Researcher: The surface this antibody Fv covers on the ribosomal silencing factor RsfS, from Chloroflexota, spans a largely hydrophobic strand face, a short helix bearing tyrosines and glutamates, and nearby loops.

Target sequence: MILQPPEIARLVTEIASDKQAIDVVVLDVHASCSFADYFVVCSGDSERQLNAIWDSILDALKEQGVLPLHKEGPAGSGWLLADFGAVVVHIFAPAEREYYQLEQLWKDAVPVLRIQ

Starting design: VH: QVQLVQSGAEVKKPGASVKVSCKASGYTLTTPELSWVRQAPGQGIEWMGWIMPYFGQPNYAQKVQGRVTMTTDRSTSTAYMDLRSLRSDDTAVYYCARRVEGTFGSDEETEGTEVWGQGTTVTVSS VL: DVVMTQSPLSLPVTLGQPASISCRSSQSLLLKSGDTMLNWFQQRPGQSPRRLIYKLSNRDSGVPDRFSGSGSGTDFTLKISRVEAEDVGFYYCMQDFNLPYTFGGGTKVEIK

The two are predicted to dock like this:
């Protein structure tokens, strides 16, 4: 069974929320992004929490046969990125989230889900 | 050892274009952002913009908006800054810099590290 | 644009003595996260700029502990506890709070 992009985004959101990620947002980027349909953006308060969110997402998607095309880090930088093709996951420290403002770089992006 | 190596000096006439390269070695040019700045002779430092290499998404200073294009080639780990419609006041040393901000308590080499290229002198004279 | 104003423009110093450079921003540089987005750069003669301090008070890798940054709101200070000959050059504050990122006009540190 193959997960579709919205199902991947929802699963990622559930896992991030279970790991107490802060301000989990799903952005629909279809209109303005050529390489992805959704960004899932969330924050954590420590390097350990960023790694915990990261590992849980990778493990859960691997169980569903979904492997990342690309991964970027490390958690010490305050920004972890996992590229699952149509869904790209961003896990930030709060300062880096505010600094990079990914939500504003794709001007037509639409928040379709938010969990505080 | 992380390094940014820039292309050599250029002399241009007003109205021409210049393309400065910045090759990363010792790491892959992906994240975080890569910045471009310039410094006119005897003057301070002016930020021109940045690009996120993985996304290819630039953000330009308003002063150069419309005349600058920043790109990356991930296969060669090289960033480019193309400045068009050159004027005499574009004469400067141009630098690329990799900016890394660390938030969490690791003092590892990648935390709180910023790497600069050696600079590329561009002279615009009639 | 956020305006960054440095003082003094020229700072003659005596080896082994403290030195202090001031920087003022036209608006607060404080993020909601609690970080202050104020940086200090050093440019020795003939060299590329080198970041000394980021996020107000964090020393960059390899920066001697005689350099310290402090401040609040819109007023910031770079201190050198004991000036050494190698500290000669230009110093710039820089904000990366709002685009475009902007630098102060610079302070020339020279041995008197």
């Amino acid at each position: 069974m193959i997960l579709q992009p919205p199902e991947i985004a929802r699963l990622v959101t559930e896992i991030a929320s279970d790991k107490q990620a802060i301000d989990v947002v799903v952005l629909d980027v279809h209109a303005s992004c050529s390489f992805a349909d959704y960004f899932v953006v969330c924050s954590g308060d420590s390097e350990r929490q960023l790694n915990a969110i990261w590992d849980s997402i990778l493990d859960a998607l691997k169980e569903q046969g979904v492997l990342p095309l690309h991964k970027e880090g490390p958690a010490g930088s305050g920004w972890l990125l996992a590229d699952f093709g149509a869904v790209v996951v961003h896990i930030f420290a709060p300062a880096e989230r505010e600094y990079y403002q990914l939500e504003q770089l794709w001007k037509d992006a639409v928040p379709v889900l938010r969990i505080q | 050892q992380v390094q940014l190596v820039q292309s050599g000096a250029e002399v241009k006439k007003p109205g021409a274009s210049v393309k400065v390269s910045c090759k990363a070695s010792g790491y892959t040019l992906t994240t975080p952002e890569l910045s471009w700045v310039r410094q006119a002779p005897g003057q301070g430092i002016e930020w021109m913009g940045w690009i996120m290499p993985y996304f290819g998404q630039p953000n330009y200073a308003q002063k150069v908006q419309g005349r600058v294009t920043m790109t990356t080639d991930r296969s060669t780990s090289t960033a480019y800054m193309d400045l068009r419609s050159l004027r005499s006041d574009d004469t400067a040393v141009y630098y690329c810099a990799r900016r890394v901000e660390g938030t969490f308590g690791s003092d590892e080499e990648t935390e709180g590290t910023e790497v600069w290229g050696q600079g590329t002198t561009v002279t615009v004279s009639s | 644009d956020v305006v960054m104003t440095q003082s003094p423009l020229s700072l003659p110093v005596t080896l082994g003595q403290p030195a202090s450079i001031s920087c003022r921003s036209s608006q607060s540089l404080l993020l909601k996260s609690g970080d202050t987005m104020l940086n200090w750069f050093q440019q020795r003669p003939g060299q590329s700029p080198r970041r000394l301090i980021y996020k107000l008070s964090n020393r960059d890798s390899g920066v001697p502990d005689r350099f310290s940054g402090s401040g609040s709101g819109t007023d910031f200070t770079l201190k050198i506890s004991r000036v050494e000959a190698e500290d000669v050059g230009f110093y710039y504050c820089m904000q990366d709070f709002n685009l475009p990122y902007t630098f102060g006009g610079g302070t020339k540190v020279e041995i008197k």

Modeller: Every structure and binding outcome here is computed, and none is measured. Numbering runs sequentially along each chain. Each step is compared with the parent sequence, the best design so far.

Researcher: Heavy-chain N59 grazes target L105, while heavy-chain T103 rests on target A93 and hydrogen-bonds to E96. Give me a call on N59G with T103L: keep, cut, or indifferent?

Modeller: Cut; predicted binding worsens. No reliable pose emerges. Leucine cannot make threonine's hydrogen bond and glycine may loosen its loop, but either could be responsible.

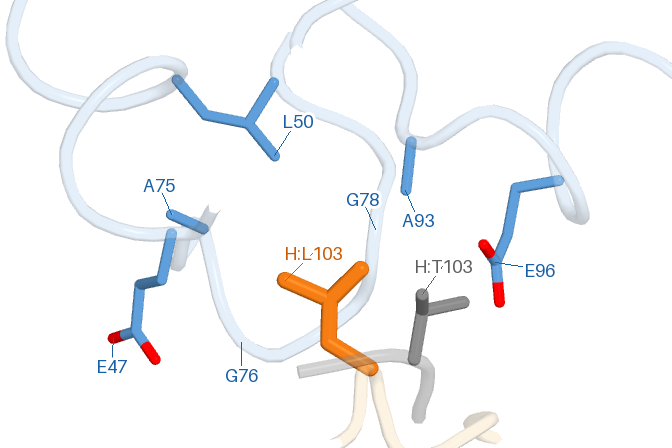
Heavy-chain T103L near target G76, A93 and E96, with the old side chain gray, the new one orange and target residues blue. In every panel, a dashed line is a polar contact in that particular model; some don't hold up in repeat predictions, and the text doesn't count them.

Researcher: Heavy-chain Y54 lies against target H70, L81 and D83, hydrogen-bonding to D83. Is Y54Q bad news for binding?

Modeller: Yes, predicted binding suffers, and the pose becomes uncertain. Glutamine can donate hydrogen bonds, so the likely loss is the rigid ring, which covers the strand face while positioning a hydroxyl.

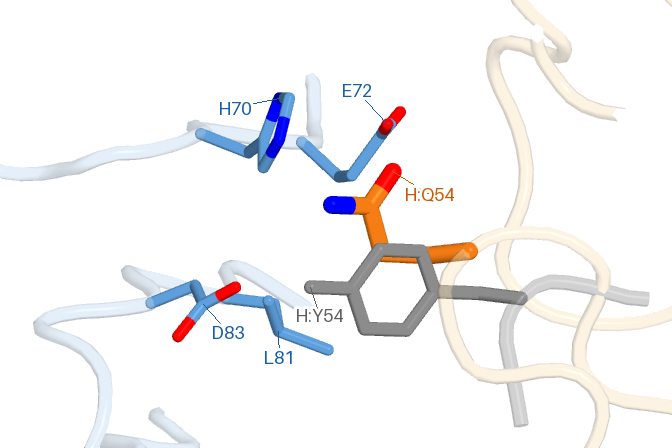
Heavy-chain Y54Q beside target H70, L81 and D83.

Researcher: Next, heavy-chain Y54A comes with F55M, whose old ring contacts target F35, L81, H90 and W106. I need a binder at least as good as the parent sequence. Does this clear that bar?

Modeller: No, it is predicted to fall short, again without a dependable pose. Removing both rings probably leaves the hydrophobic patch poorly covered, though F55M's share is unknown.

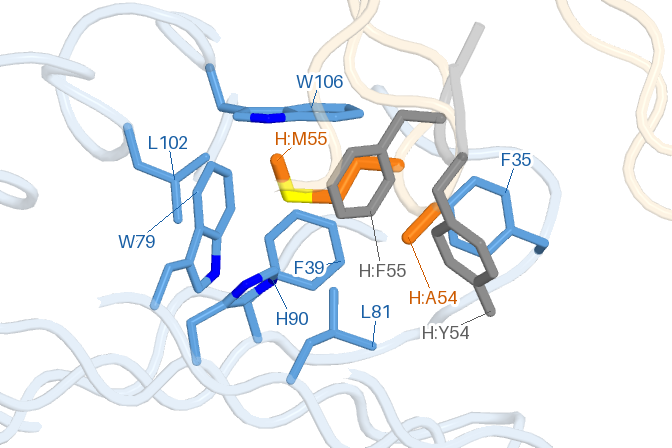
Heavy-chain F55M and Y54A near target F35, L81, H90 and W106.

Researcher: Heavy-chain T31 leans on target W79. Does T31K make the binder stickier?

Modeller: Yes, stickier in the prediction, so it carries forward. Lysine keeps touching target W79, reaches E72, and hydrogen-bonds to S77 and the W79 backbone. Its length probably lets it lie along the ring and reach polar partners in an acidic neighbourhood. The gain comes despite heavy-chain T103 losing its hold on target A93 and E96.

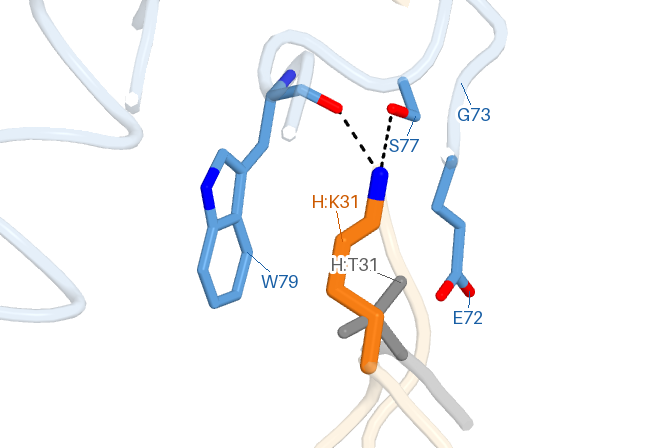
Heavy-chain T31K among target E72, S77 and W79.

Researcher: Light-chain S33 touches target P94 and A95 and hydrogen-bonds to E98 through both backbone and side chain. Light-chain D35 only brushes target A95. True or false: S33A with D35V changes binding very little.

Modeller: False; predicted binding improves, and both stay. Alanine keeps the packing and the backbone bond, while valine settles against target A95. Nonpolar groups plausibly suit this proline-alanine patch, and removing aspartate may ease repulsion from nearby glutamates. Neither mutation can take sole credit.

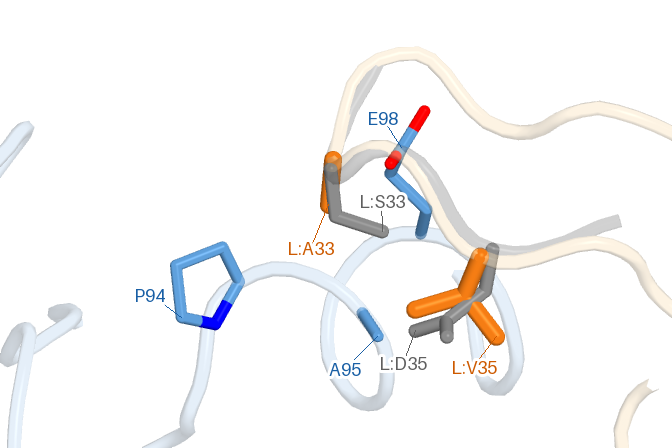
Light-chain S33A and D35V beside target P94, A95 and E98.

Researcher: Heavy-chain M52 contacts target W79, Y100, L102 and L105, and light-chain Y101 meets target Y99. What's the call on M52L with Y101F?

Modeller: Keep both; computed binding improves. Phenylalanine still meets target Y99, and heavy-chain W50 joins it. Yet leucine retains only target Y100, and heavy-chain D107 approaches the like-charged target E47, so the contacts don't readily explain the gain.

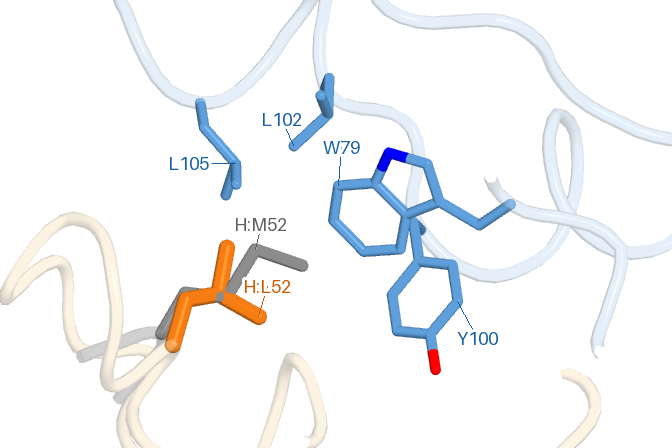
Heavy-chain M52L near target W79, Y100, L102 and L105.

Researcher: Heavy-chain L52 now rests on target Y100, and light-chain L31 on target A95 and E98. Does making them L52F and L31F spell trouble?

Modeller: Yes, modelled binding suffers, and the parent sequence stands. Heavy-chain F52 regains target W79, L102 and L105, and light-chain F31 adds target Y99. More contact isn't necessarily better fit; one or both rings may be too bulky.

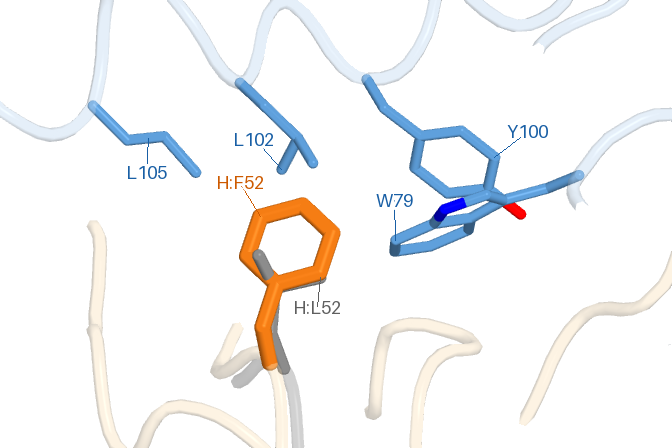
Heavy-chain L52F near target W79, Y100, L102 and L105.

Researcher: Now heavy-chain L52V, again at the contact with target Y100, comes with T103S. In this parent, the threonine touches target G78 and E96 and hydrogen-bonds to E96 and the G76 and S77 backbones. Does the variant clear the bar?

Modeller: Yes, it roughly matches the parent sequence in predicted binding, without replacing it. Valine touches target W79 instead, and serine keeps the bonds to target G76 and E96. Both positions seem to tolerate a smaller residue of similar chemistry.

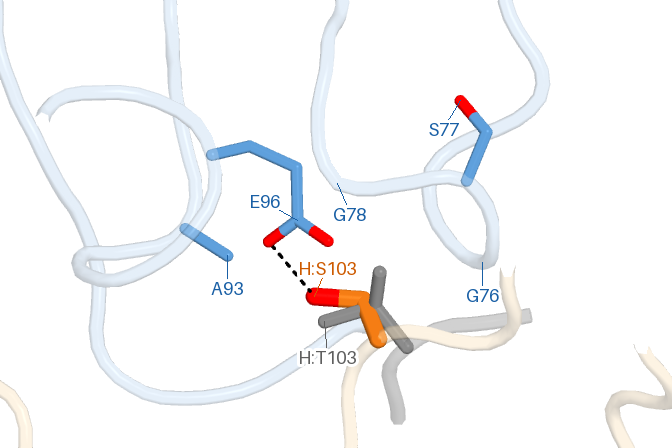
Heavy-chain T103S near target G76, S77, G78 and E96.

Researcher: This step combines heavy-chain P32G, E33D, Q57A and E114M. The proline grazes target Y100, E33 packs and hydrogen-bonds with target Y99 and Y100, the glutamine touches target L105 and W106, and E114 has no steady partner. Stickier?

Modeller: Yes, predicted stickier, and all four carry forward. Aspartate preserves the bonds to both tyrosines, alanine keeps target L105, glycine skims target W79 and Y100, and methionine makes no steady contact. Heavy-chain K31 gains target G73, and heavy-chain Y54 takes over target F35 from its neighbour. The loops may seat better, but no mutation is isolated.

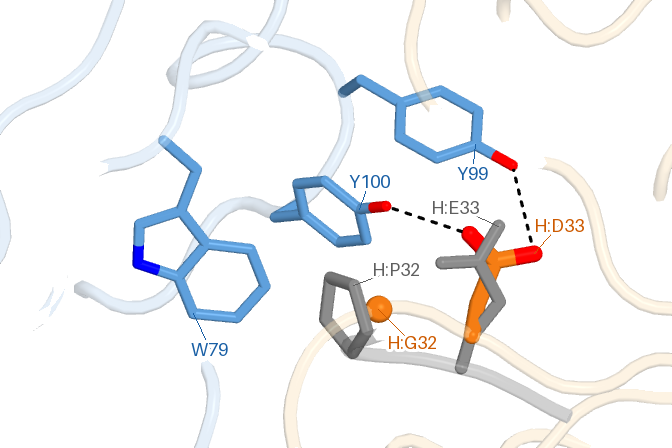
Heavy-chain E33D and P32G beside target W79, Y99 and Y100.

Researcher: Heavy-chain G32 only skims target W79 and Y100. True or false: G32L changes binding very little.

Modeller: True, as predicted, so glycine stays. Leucine merely grazes target Y100, while nearby contacts are traded back and forth. This position appears peripheral, with no particular need for glycine.

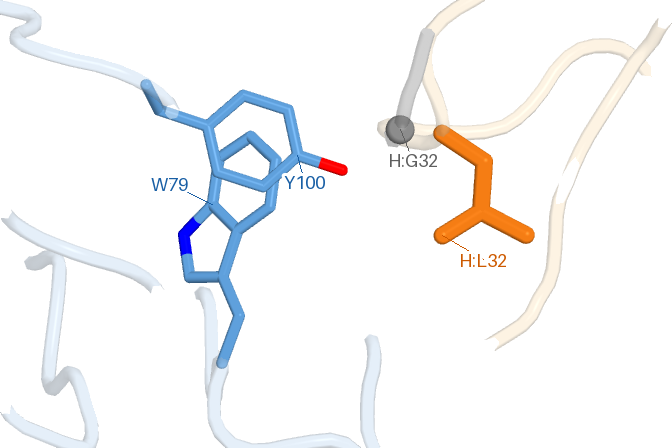
Heavy-chain G32L near target W79 and Y100.

Researcher: Consider heavy-chain K31R, W50Y and F55Y with light-chain F101A. The lysine engages target E72, G73, S77 and W79. Heavy-chain F55 nestles among target F39, W79, H90, L102, L105 and W106, and the other two rings contact target Y99. Keep, cut, or indifferent?

Modeller: Cut; predicted binding worsens sharply. Arginine gains a salt bridge to target E72, and heavy-chain Y55 hydrogen-bonds to target H90. But heavy-chain Y50 hardly reaches target Y99, and both light-chain A101 and heavy-chain D33 lose it. Dismantling that cluster probably outweighs the new bonds, though burying a hydroxyl could also cost.

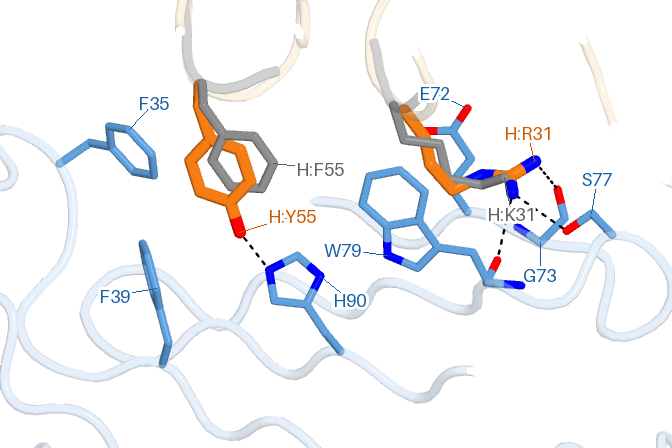
Heavy-chain F55Y and K31R near target F35, F39, E72, W79 and H90.

Researcher: What about heavy-chain F55G and T110P with light-chain V35I and F101L? Heavy-chain F55 fills that hydrophobic patch and T110 grazes target G76; light-chain V35 touches target A95, and F101 target Y99. Bad news?

Modeller: Yes, predicted binding suffers badly. Glycine leaves the patch nearly bare, isoleucine only brushes target A95, and neither proline nor leucine makes steady contact. Heavy-chain D33 again loses target Y99. The missing rings are the likeliest causes, and the light-chain ring may help hold that tyrosine against the aspartate.

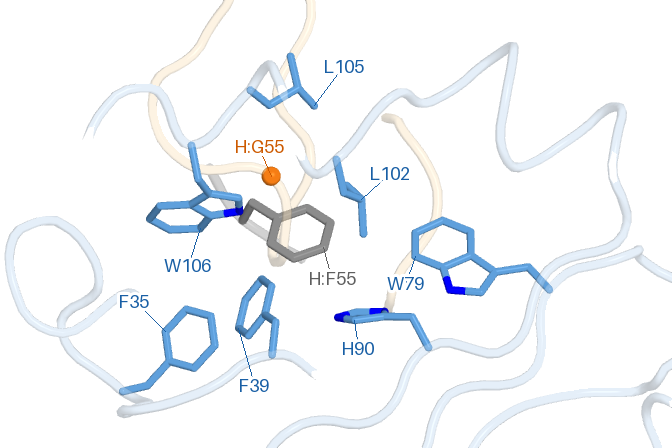
Heavy-chain F55G amid target F39, W79, H90, L102, L105 and W106.

Researcher: Light-chain L31 sits against target A95 and E98. Is L31G at least as good as the parent sequence?

Modeller: No, it falls short in the prediction. Glycine loses target A95 and scarcely reaches E98. Leucine probably supplies useful packing against the helix, and since phenylalanine also appeared in a poorer variant, medium size may fit best.

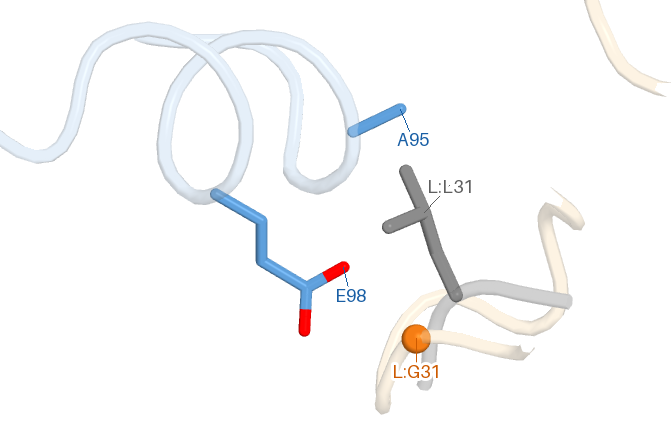
Light-chain L31G beside target A95 and E98.

Researcher: Take heavy-chain A57R, G102H and S106L with light-chain K32L. The alanine touches target L105, the glycine grazes target G76, and the serine has no steady partner. The lysine lies along target E98 and makes a backbone hydrogen bond to it. Any stickier?

Modeller: No, it is predicted to be far less sticky, with no trustworthy pose. Added bulk could crowd the interface, and losing lysine removes a positive charge beside a glutamate, but the causes can't be separated.

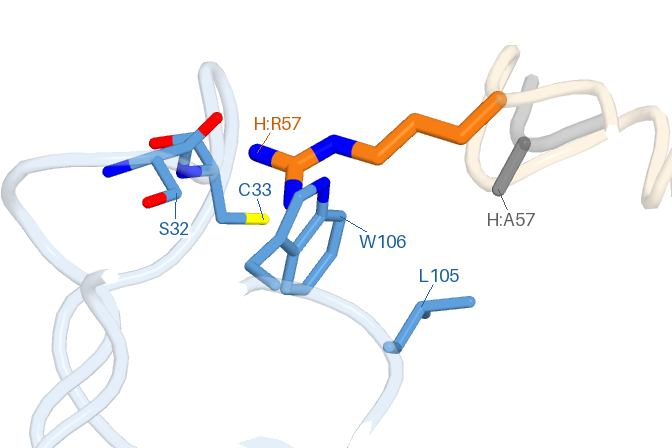
Heavy-chain A57R, laid onto the parent sequence's pose, near target S32, C33, L105 and W106.

Researcher: Which design comes out best overall?

Modeller: The one carrying heavy-chain T31K, P32G, E33D, M52L, Q57A and E114M with light-chain S33A, D35V and Y101F. Its predicted binding is far better than the starting design's, and its modelled interface is confident.

Best design: VH: QVQLVQSGAEVKKPGASVKVSCKASGYTLTKGDLSWVRQAPGQGIEWMGWILPYFGAPNYAQKVQGRVTMTTDRSTSTAYMDLRSLRSDDTAVYYCARRVEGTFGSDEETEGTMVWGQGTTVTVSS VL: DVVMTQSPLSLPVTLGQPASISCRSSQSLLLKAGVTMLNWFQQRPGQSPRRLIYKLSNRDSGVPDRFSGSGSGTDFTLKISRVEAEDVGFYYCMQDFNLPFTFGGGTKVEIK

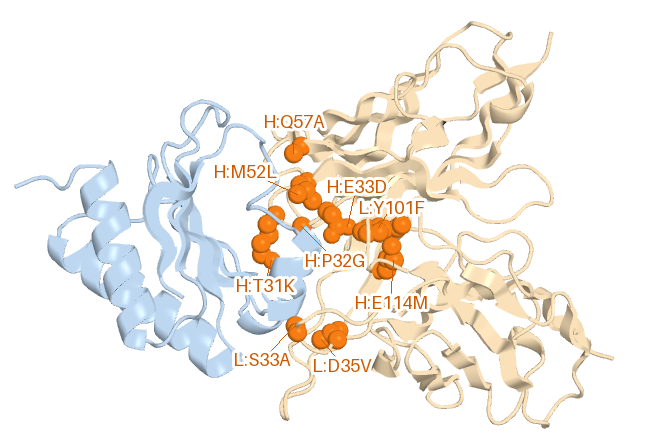
The whole final complex, with the target pale blue, the binder pale orange and side chains that differ from the start as orange spheres.

Researcher: So what does this target want from a binder?

Modeller: The predictions favor aromatic cover on the strand face: heavy-chain Y54 over target L81 and bonded to D83, and heavy-chain F55 among target F39, W79, H90 and W106. They favor surrounding target Y99 with heavy-chain W50 and light-chain F101, while heavy-chain D33 bonds to target Y99 and Y100. Heavy-chain position 31 suits a long, positive lysine near target E72 and W79.

Modest aliphatic residues fit heavy-chain 52 and, near target P94 and A95, light-chain 31, 33 and 35. Heavy-chain 103 accepts a small hydroxyl side chain. Heavy-chain F104 against target L50 and the light-chain K55 salt bridge to target E96 also feature, though neither is varied.

The predictions argue against stripping the key rings, shrinking light-chain L31 to glycine, or adding bulk merely to gain contacts. Much of this rests on combined mutations, so the clearest single-position evidence is for heavy-chain K31 and Y54 and light-chain L31.